Side-chain swaps in a nanobody against a bacterial PIN domain protein

The target was a bacterial protein containing a PIN domain. Its binding site combined hydrophobic side chains from helices with neighbouring loops and several charged residues.

Target sequence: MGKKYLIDSNCIIDFCNGKLPAPARELFFAIEQPVISVITQIEVLGFEIAERKEEKLLNDFISIATILPLNLPVALKTIEIKKRARIKLPDAVIAATALHVNSILLTRNVSDFKHIAGLKLQNPWDL

Starting nanobody sequence: QVQLQESGGGLVQAGGSLRLSCAASGRTDSINVMGWFRQAPGKEREFVAAILLSLGYTYDADSVKGRFAISRDNAKNTVYLQMNSLKPEDTAVYYCAANRLLSLRNPNNKYNYWGQGTQVTVSS

Predicted complex (target, then binder):
Amino acid sequence: MGKKYLIDSNCIIDFCNGKLPAPARELFFAIEQPVISVITQIEVLGFEIAERKEEKLLNDFISIATILPLNLPVALKTIEIKKRARIKLPDAVIAATALHVNSILLTRNVSDFKHIAGLKLQNPWDL
Amino acid sequence: QVQLQESGGGLVQAGGSLRLSCAASGRTDSINVMGWFRQAPGKEREFVAAILLSLGYTYDADSVKGRFAISRDNAKNTVYLQMNSLKPEDTAVYYCAANRLLSLRNPNNKYNYWGQGTQVTVSS
């Protein structure tokens, strides 16, 4: 029975650039259905990233992922997070999305999120 | 839309080696992963190894780790399975598979394209 992950931008980029260590790569191979925030889609496919040689793999990764919108339930949870923590808006949306769908947030930047109540975190570099 | 052709199967003595090939044709730019599965008589099809074509990342099942190696030749749209230190329990029909997705270890076979299979028989 597989765990559900919401994957952040840096993890996707490092997977597609070949920079993940072996345990992190093996986790990505086990994820049957990638799930990301629309914020992550924007961050990965931004202008500067789109000019890299890896653009096809990044586009293919995003094309197969389930992209979760910033809808009203996520927005309301983002508001609650912003009231209780000093966190940048994009990260608050990502955290709210992970909470909304009860997923583990897969991120290298655990320190940015560790103070958010109820949020499950995994740094793939600590595997 | 993608056709897969396996070759290289056959009869081999225990402890021996064999190399399987799988050539892909058709719309091969639409696939990201190729891999190998096997099925022994009376058993469920099991994952053997897979490779992410663009980056060359590989993943091997524990039962073959250290003995089998998957590799690729993207210019020929071909993947290989080098099988060393073969054991009688490796006897099976080996299937090549390809997928647009990145989920390589799913035993539920979410692969979109399959070859017809090639028999590998390892004698004692």

Residues are numbered sequentially along each chain, not by an antibody convention. All structures and binding changes described here were predicted by a computational model, not observed in experiments.

The starting nanobody relied mainly on two binding loops, CDR2 and CDR3. In CDR2, Leu55 lay against target Cys16 and Leu57, while Tyr57 and Tyr59 both reached target Phe29. In CDR3, Leu101 and Leu102 met target Ile64, and Leu104 and Arg105 also touched target Phe29. Each variant was made from the running best, initially this design, and compared with it. Swaps always refer to the nanobody.

The first variant combined Y57L in CDR2 with S103Q in CDR3, and predicted binding was far weaker. Nanobody Tyr57 had hydrogen-bonded to the backbone of target Gly18 and rested against target Arg25 and Phe29, whereas Ser103 had only grazed the surface. The variant could not be placed reliably on the target. Losing the broad aromatic ring was a plausible cause, although the swaps were not separated.

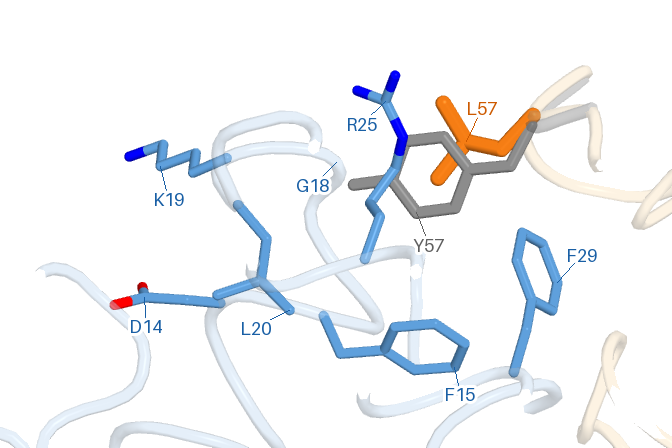
Y57L overlaid on the earlier design's pose near target Gly18, Arg25 and Phe29, with the old side chain gray, the new one orange and target residues blue. Only one of the repeated predictions is pictured each time, with dashes for its possible hydrogen bonds; the discussion ignores those that don't recur across predictions.

Pairing Y57I with L104I in CDR3 was expected to reduce affinity sharply. No dependable bound arrangement emerged. Isoleucine is hydrophobic but branches close to the backbone, so it may have reproduced neither the flat face of nanobody Tyr57 nor the fit of Leu104 against target Phe29.

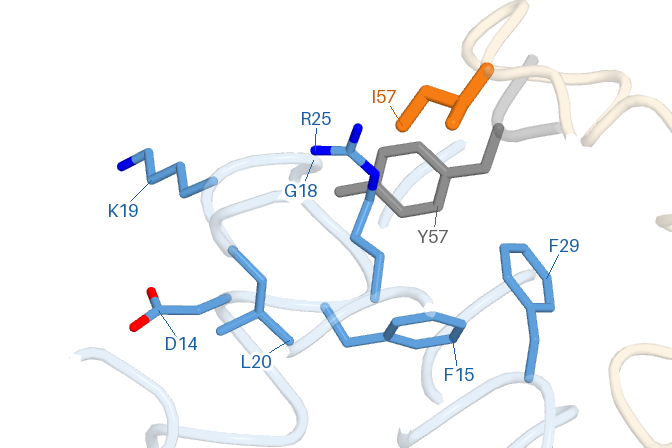
Y57I beside target Gly18, Arg25 and Phe29.

With S54G in CDR2 and S103M in CDR3, predicted binding was about the same. Glycine gave up most of the serine's contact with target Leu57, while the longer methionine reached target Phe29 and Pro34. Nanobody Asn32 also gained a hydrogen bond to target Lys56. Gains and losses may have cancelled, and neither swap was kept.

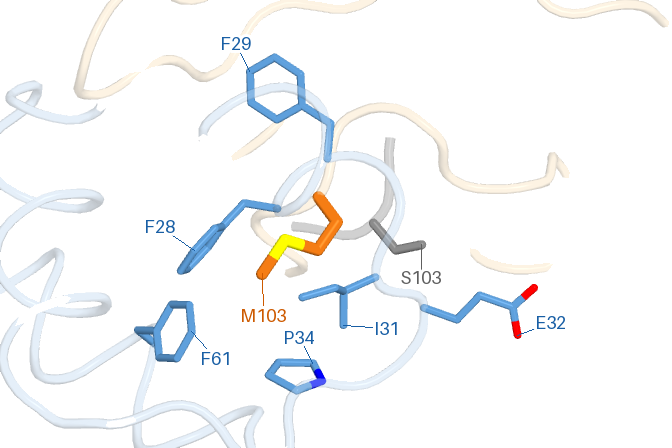
S103M near target Phe29, Glu32 and Pro34.

The CDR2 swaps L52F and Y57F were expected to leave affinity essentially unchanged and were not adopted. Nanobody Phe52 settled against target Phe15, which leucine had only brushed. Nanobody Phe57 lost the hydrogen bond but still lay against target Gly18 and Arg25. This suggested that the ring mattered more than its hydroxyl, though added packing elsewhere could have compensated.

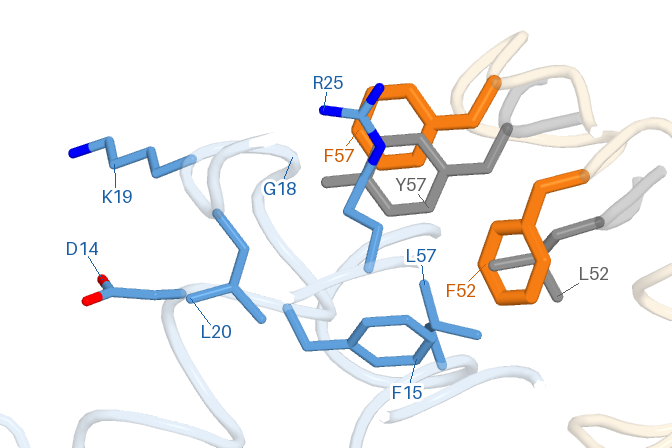
Y57F and L52F with target Phe15, Gly18 and Arg25.

A variant carrying L52M and L102R was predicted to impair binding severely. Nanobody Leu102 had sat against target Phe61 and Ile64, and burying a charged arginine among such nonpolar groups is usually costly. That seemed the likelier problem, but without a trustworthy model of the complex, the flexible methionine could not be excluded.

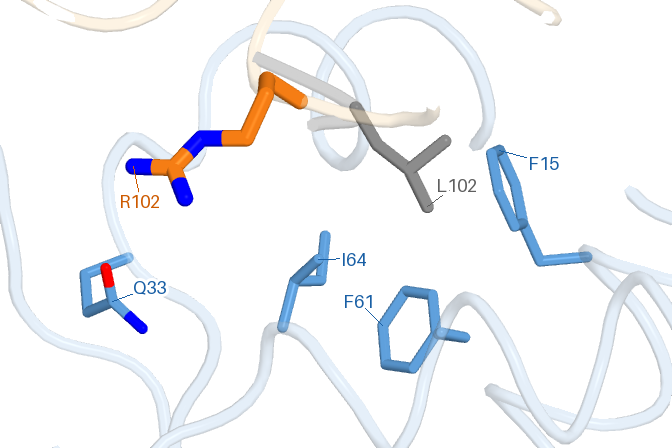
L102R near target Phe15, Phe61 and Ile64.

Making L55G and Y59H together in CDR2 was expected to hurt greatly, and the nanobody's placement became uncertain. Glycine removed the side chain that had covered target Cys16 and Leu57. Histidine offered a smaller, more polar ring where tyrosine had met target Glu26 and Phe29. Either loss of hydrophobic surface could have been responsible.

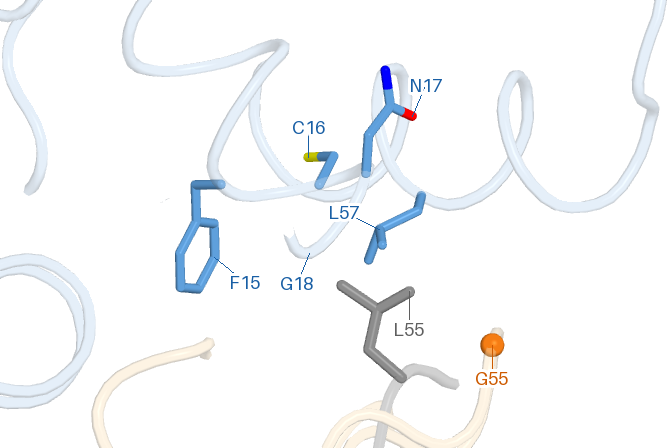
L55G beside target Cys16, Gly18 and Leu57.

The single swap L102F made no appreciable difference to predicted binding. The ring preserved leucine's contacts with target Phe61 and Ile64 and also reached target Phe15. This hydrophobic patch apparently had room for an aromatic residue, but the extra contact brought no clear benefit, so the starting design remained the running best.

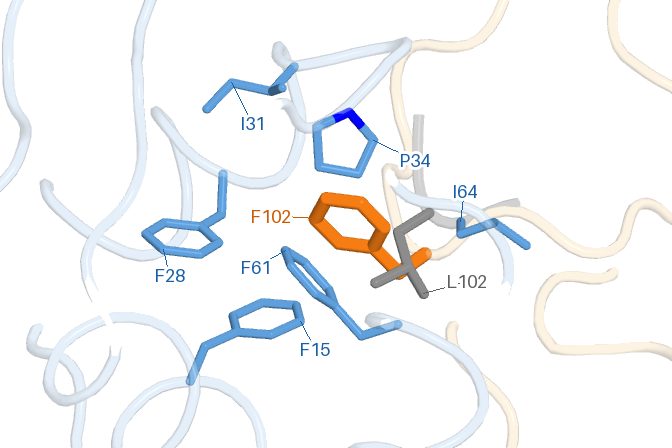
L102F among target Phe15, Phe61 and Ile64.

Predicted binding was much weaker with L55S and L104Y. Serine put a small polar group where leucine had met target Cys16 and Leu57, while tyrosine added bulk at a position facing target Phe29. No convincing complex was obtained, leaving lost packing and crowding as equally open explanations.

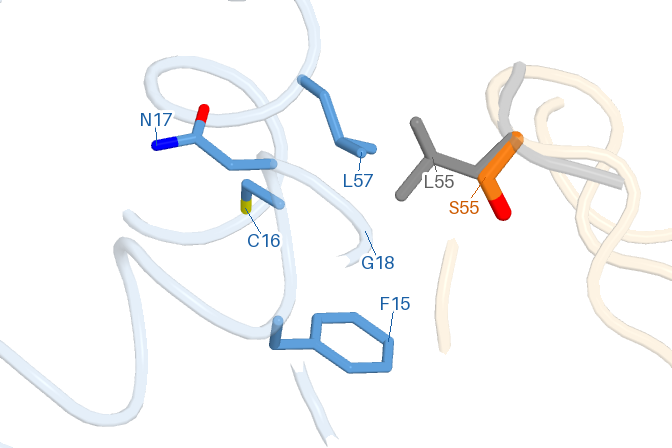
L55S overlaid on the earlier design's pose, near target Cys16 and Leu57.

In CDR3, L101W with L104K was expected to reduce affinity substantially. The two leucines had touched target Ile64 and Phe29, respectively. Tryptophan may have been too large, or lysine's charge poorly suited to a nonpolar contact, but the new side chains could not be located with any certainty.

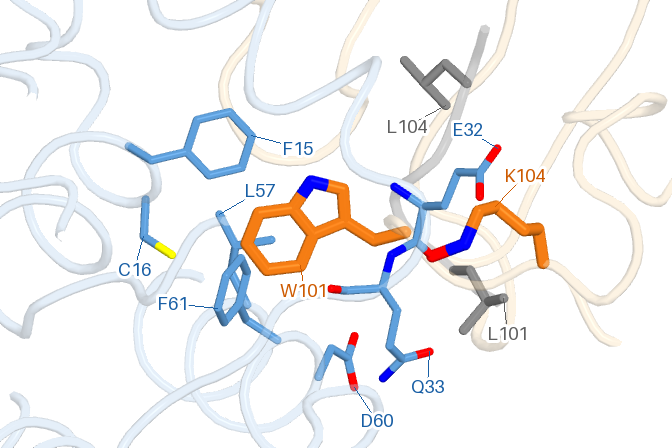
L101W and L104K with target Glu32, Leu57, Asp60 and Phe61.

Combining L52T with L102Y was predicted to impair binding heavily, and no reliable binding mode was found. Threonine placed a shorter, more polar residue near target Phe15, and tyrosine brought a hydroxyl toward target Phe61 and Ile64. Since nanobody position 102 had already tolerated a ring, suspicion fell somewhat more on threonine.

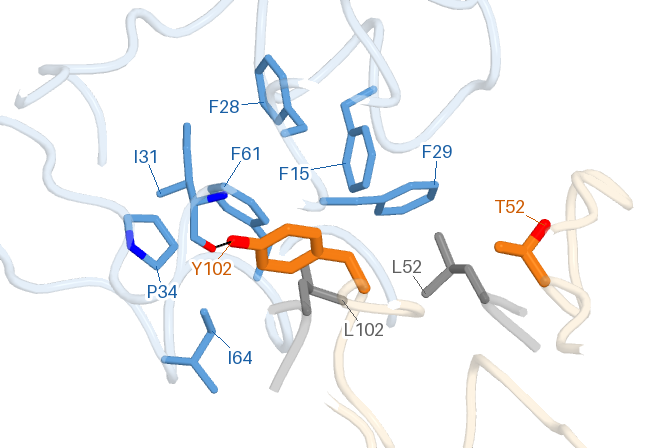
L102Y and L52T near target Phe15, Phe61 and Ile64.

The variant with Y59F in CDR2 and R105K in CDR3 was expected to enhance affinity and became the running best. Nanobody Phe59 kept the contacts with target Glu26 and Phe29 and added target Arg25, while Lys105 stayed on target Phe29 but no longer reached target Ala30. Nanobody Ala50 and framework residue Phe47 also came against target Phe29 as Tyr57 left it. Removing the hydroxyl may have let this hydrophobic cluster settle more closely, although neither swap could be credited alone.

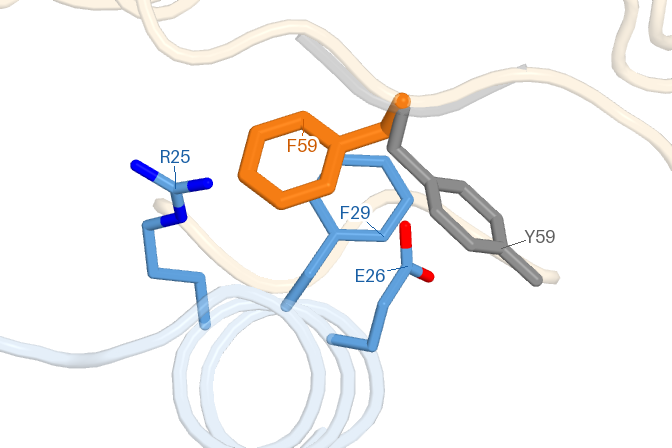
Y59F beside target Arg25, Glu26 and Phe29.

On this new background, L52F and Y57F left predicted binding roughly level and were not retained. Nanobody Phe52 touched target Phe15 and Phe29, where leucine had touched target Phe15 and Leu57. The other swap removed hydrogen bonds to the backbone of target Gly18 and Lys19, and nanobody Leu55 lost contact with target Cys16. The pair seemed to trade one set of interactions for another.

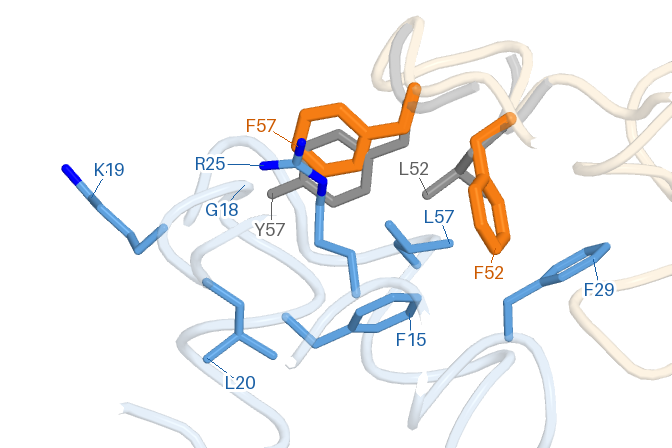
Y57F and L52F with target Phe15, Gly18, Lys19 and Phe29.

Introducing S54Y and Y57Q was expected to hurt badly. Nanobody Ser54 had only skimmed target Leu57, so tyrosine there meant considerable new bulk. Glutamine can form hydrogen bonds, but it lacks the ring that nanobody Tyr57 had laid against target Phe15, Gly18 and Arg25. The complex was too uncertain to inspect, though the result fitted a preference for an aromatic residue at 57.

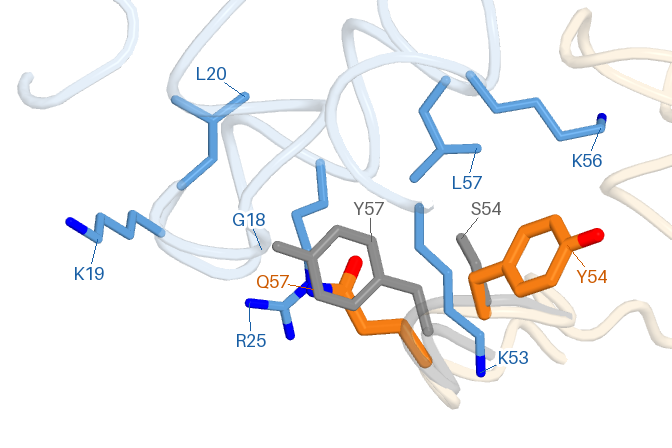
Y57Q and S54Y near target Gly18, Arg25 and Leu57.

With the CDR3 swaps L102Y and K110P, predicted binding was stronger, and both were carried forward. Nanobody Tyr102 rested on target Ile64, whereas leucine in the running best had contacted target Phe15 and Phe61. Nanobody Arg100 gained contact with target Asp60, and Ser103 moved its hydrogen bond from the backbone of target Glu32 to that of target Phe29. Position 110 made no lasting target contact before or after, so any effect of proline was probably on loop shape. The swaps' shares were unknown, but tyrosine's acceptance here pointed further toward L52T as the earlier problem.

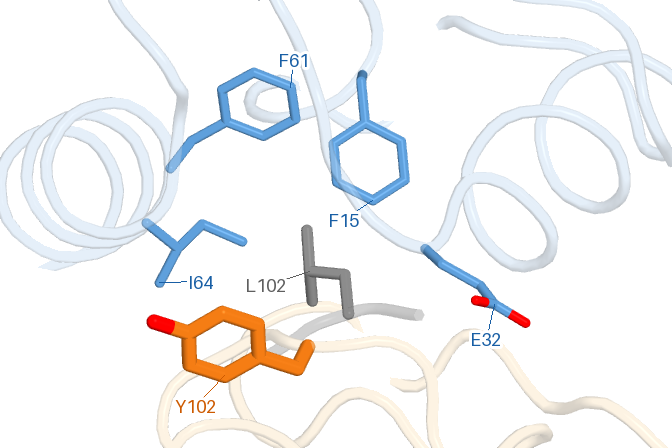
L102Y with target Phe15, Phe61 and Ile64.

A variant bearing Y57Q and F59Q was predicted to impair binding drastically and yielded no credible placement. Between them, the two nanobody rings had covered target Phe15, Gly18, Arg25, Glu26 and Phe29. Flexible, polar glutamines presumably could not replace that broad surface.

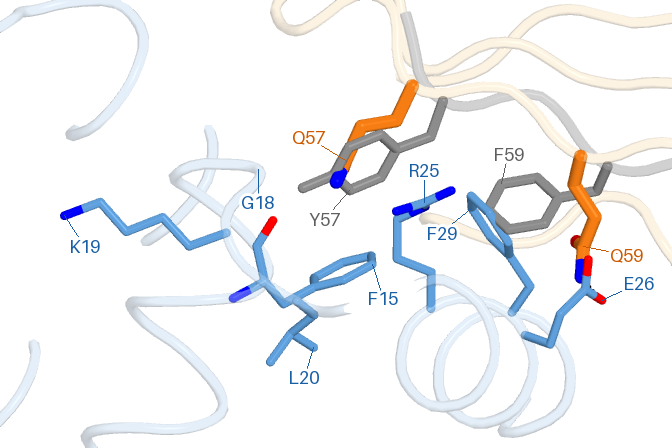
Y57Q and F59Q near target Gly18, Arg25, Glu26 and Phe29.

On its own, F59E was expected to reduce affinity greatly. Here the loss could be assigned to one position, although the bound geometry was unresolved. Glutamate might have seemed a partner for target Arg25, but it removed the ring from target Phe29 and brought negative charge toward target Glu26. Both effects probably counted against it.

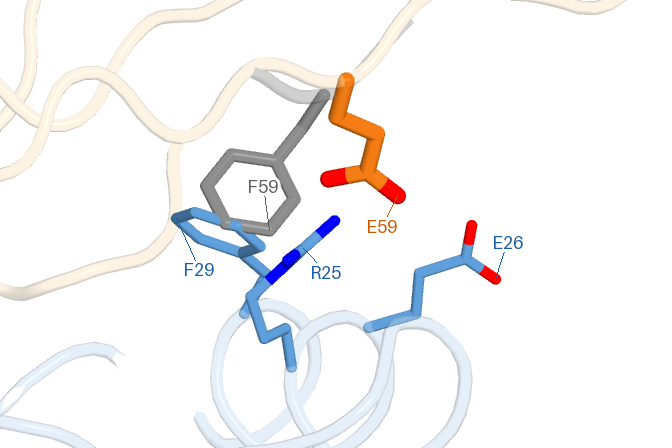
F59E beside target Arg25, Glu26 and Phe29.

The CDR3 swap Y111N was predicted to improve binding and was kept. Neither residue made steady contact with the target. Elsewhere, nanobody Tyr102 gained target Phe15 and Phe61, and Leu55 shifted from target Gly18 to Phe15. Nanobody Arg100 left target Asp60, and the backbone of nanobody Asp29 lost its hydrogen bond to target Lys56. Direct contacts did not explain the gain, which may have come from the loops settling differently on the hydrophobic patch.

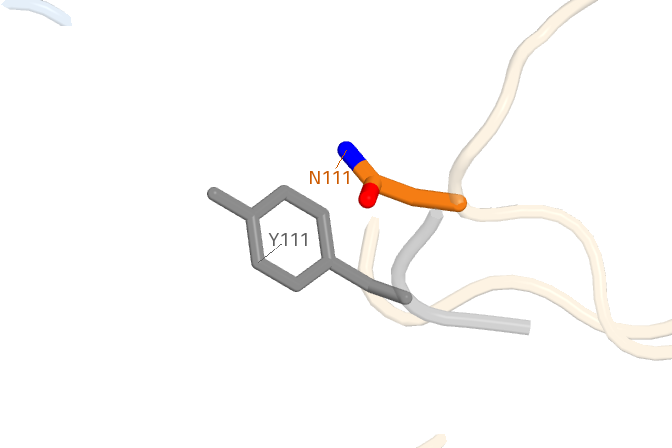
Y111N, with no target residue close enough to be drawn.

This variant was the overall best, carrying Y59F, L102Y, R105K, K110P and Y111N. Its predicted binding was far stronger than that of the starting design, and its interface was modelled with confidence.

Final nanobody sequence: QVQLQESGGGLVQAGGSLRLSCAASGRTDSINVMGWFRQAPGKEREFVAAILLSLGYTFDADSVKGRFAISRDNAKNTVYLQMNSLKPEDTAVYYCAANRLYSLKNPNNPNNYWGQGTQVTVSS

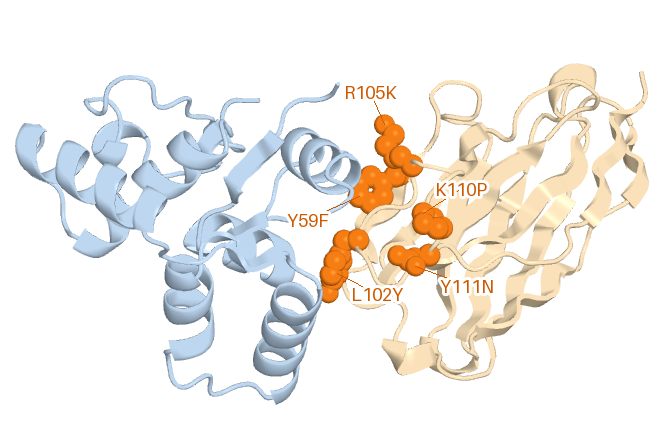
The whole final complex, with the target pale blue, the nanobody pale orange and side chains that differ from the start as orange spheres.

Overall, the predictions favored a binder that covered the target's exposed hydrophobic residues. Target Phe29 was surrounded by nanobody Phe47, Ala50, Phe59, Leu104 and Lys105, and target Phe15 by nanobody Leu52, Leu55, Tyr57 and Tyr102. Nanobody Arg100, Leu101 and Tyr102 covered target Ile64. Hydrogen bonds supplemented this packing, from nanobody Tyr57 and Ser103 to the target backbone and from nanobody Asn106 and Asn109 to target Glu32.

The favored nanobody side chains were aromatic rings at 57 and 59, leucine or phenylalanine at 52, and leucine or an aromatic ring at 102. Keeping leucine at 55, 101 and 104 looked safest, though these were only changed in paired swaps. Outside the contact surface, asparagine was preferred to tyrosine at 111. The clearest thing to avoid was glutamate at 59. Paired swaps also argued against non-aromatic residues at 57, small or polar ones at 55, and positive charge at 102 or 104.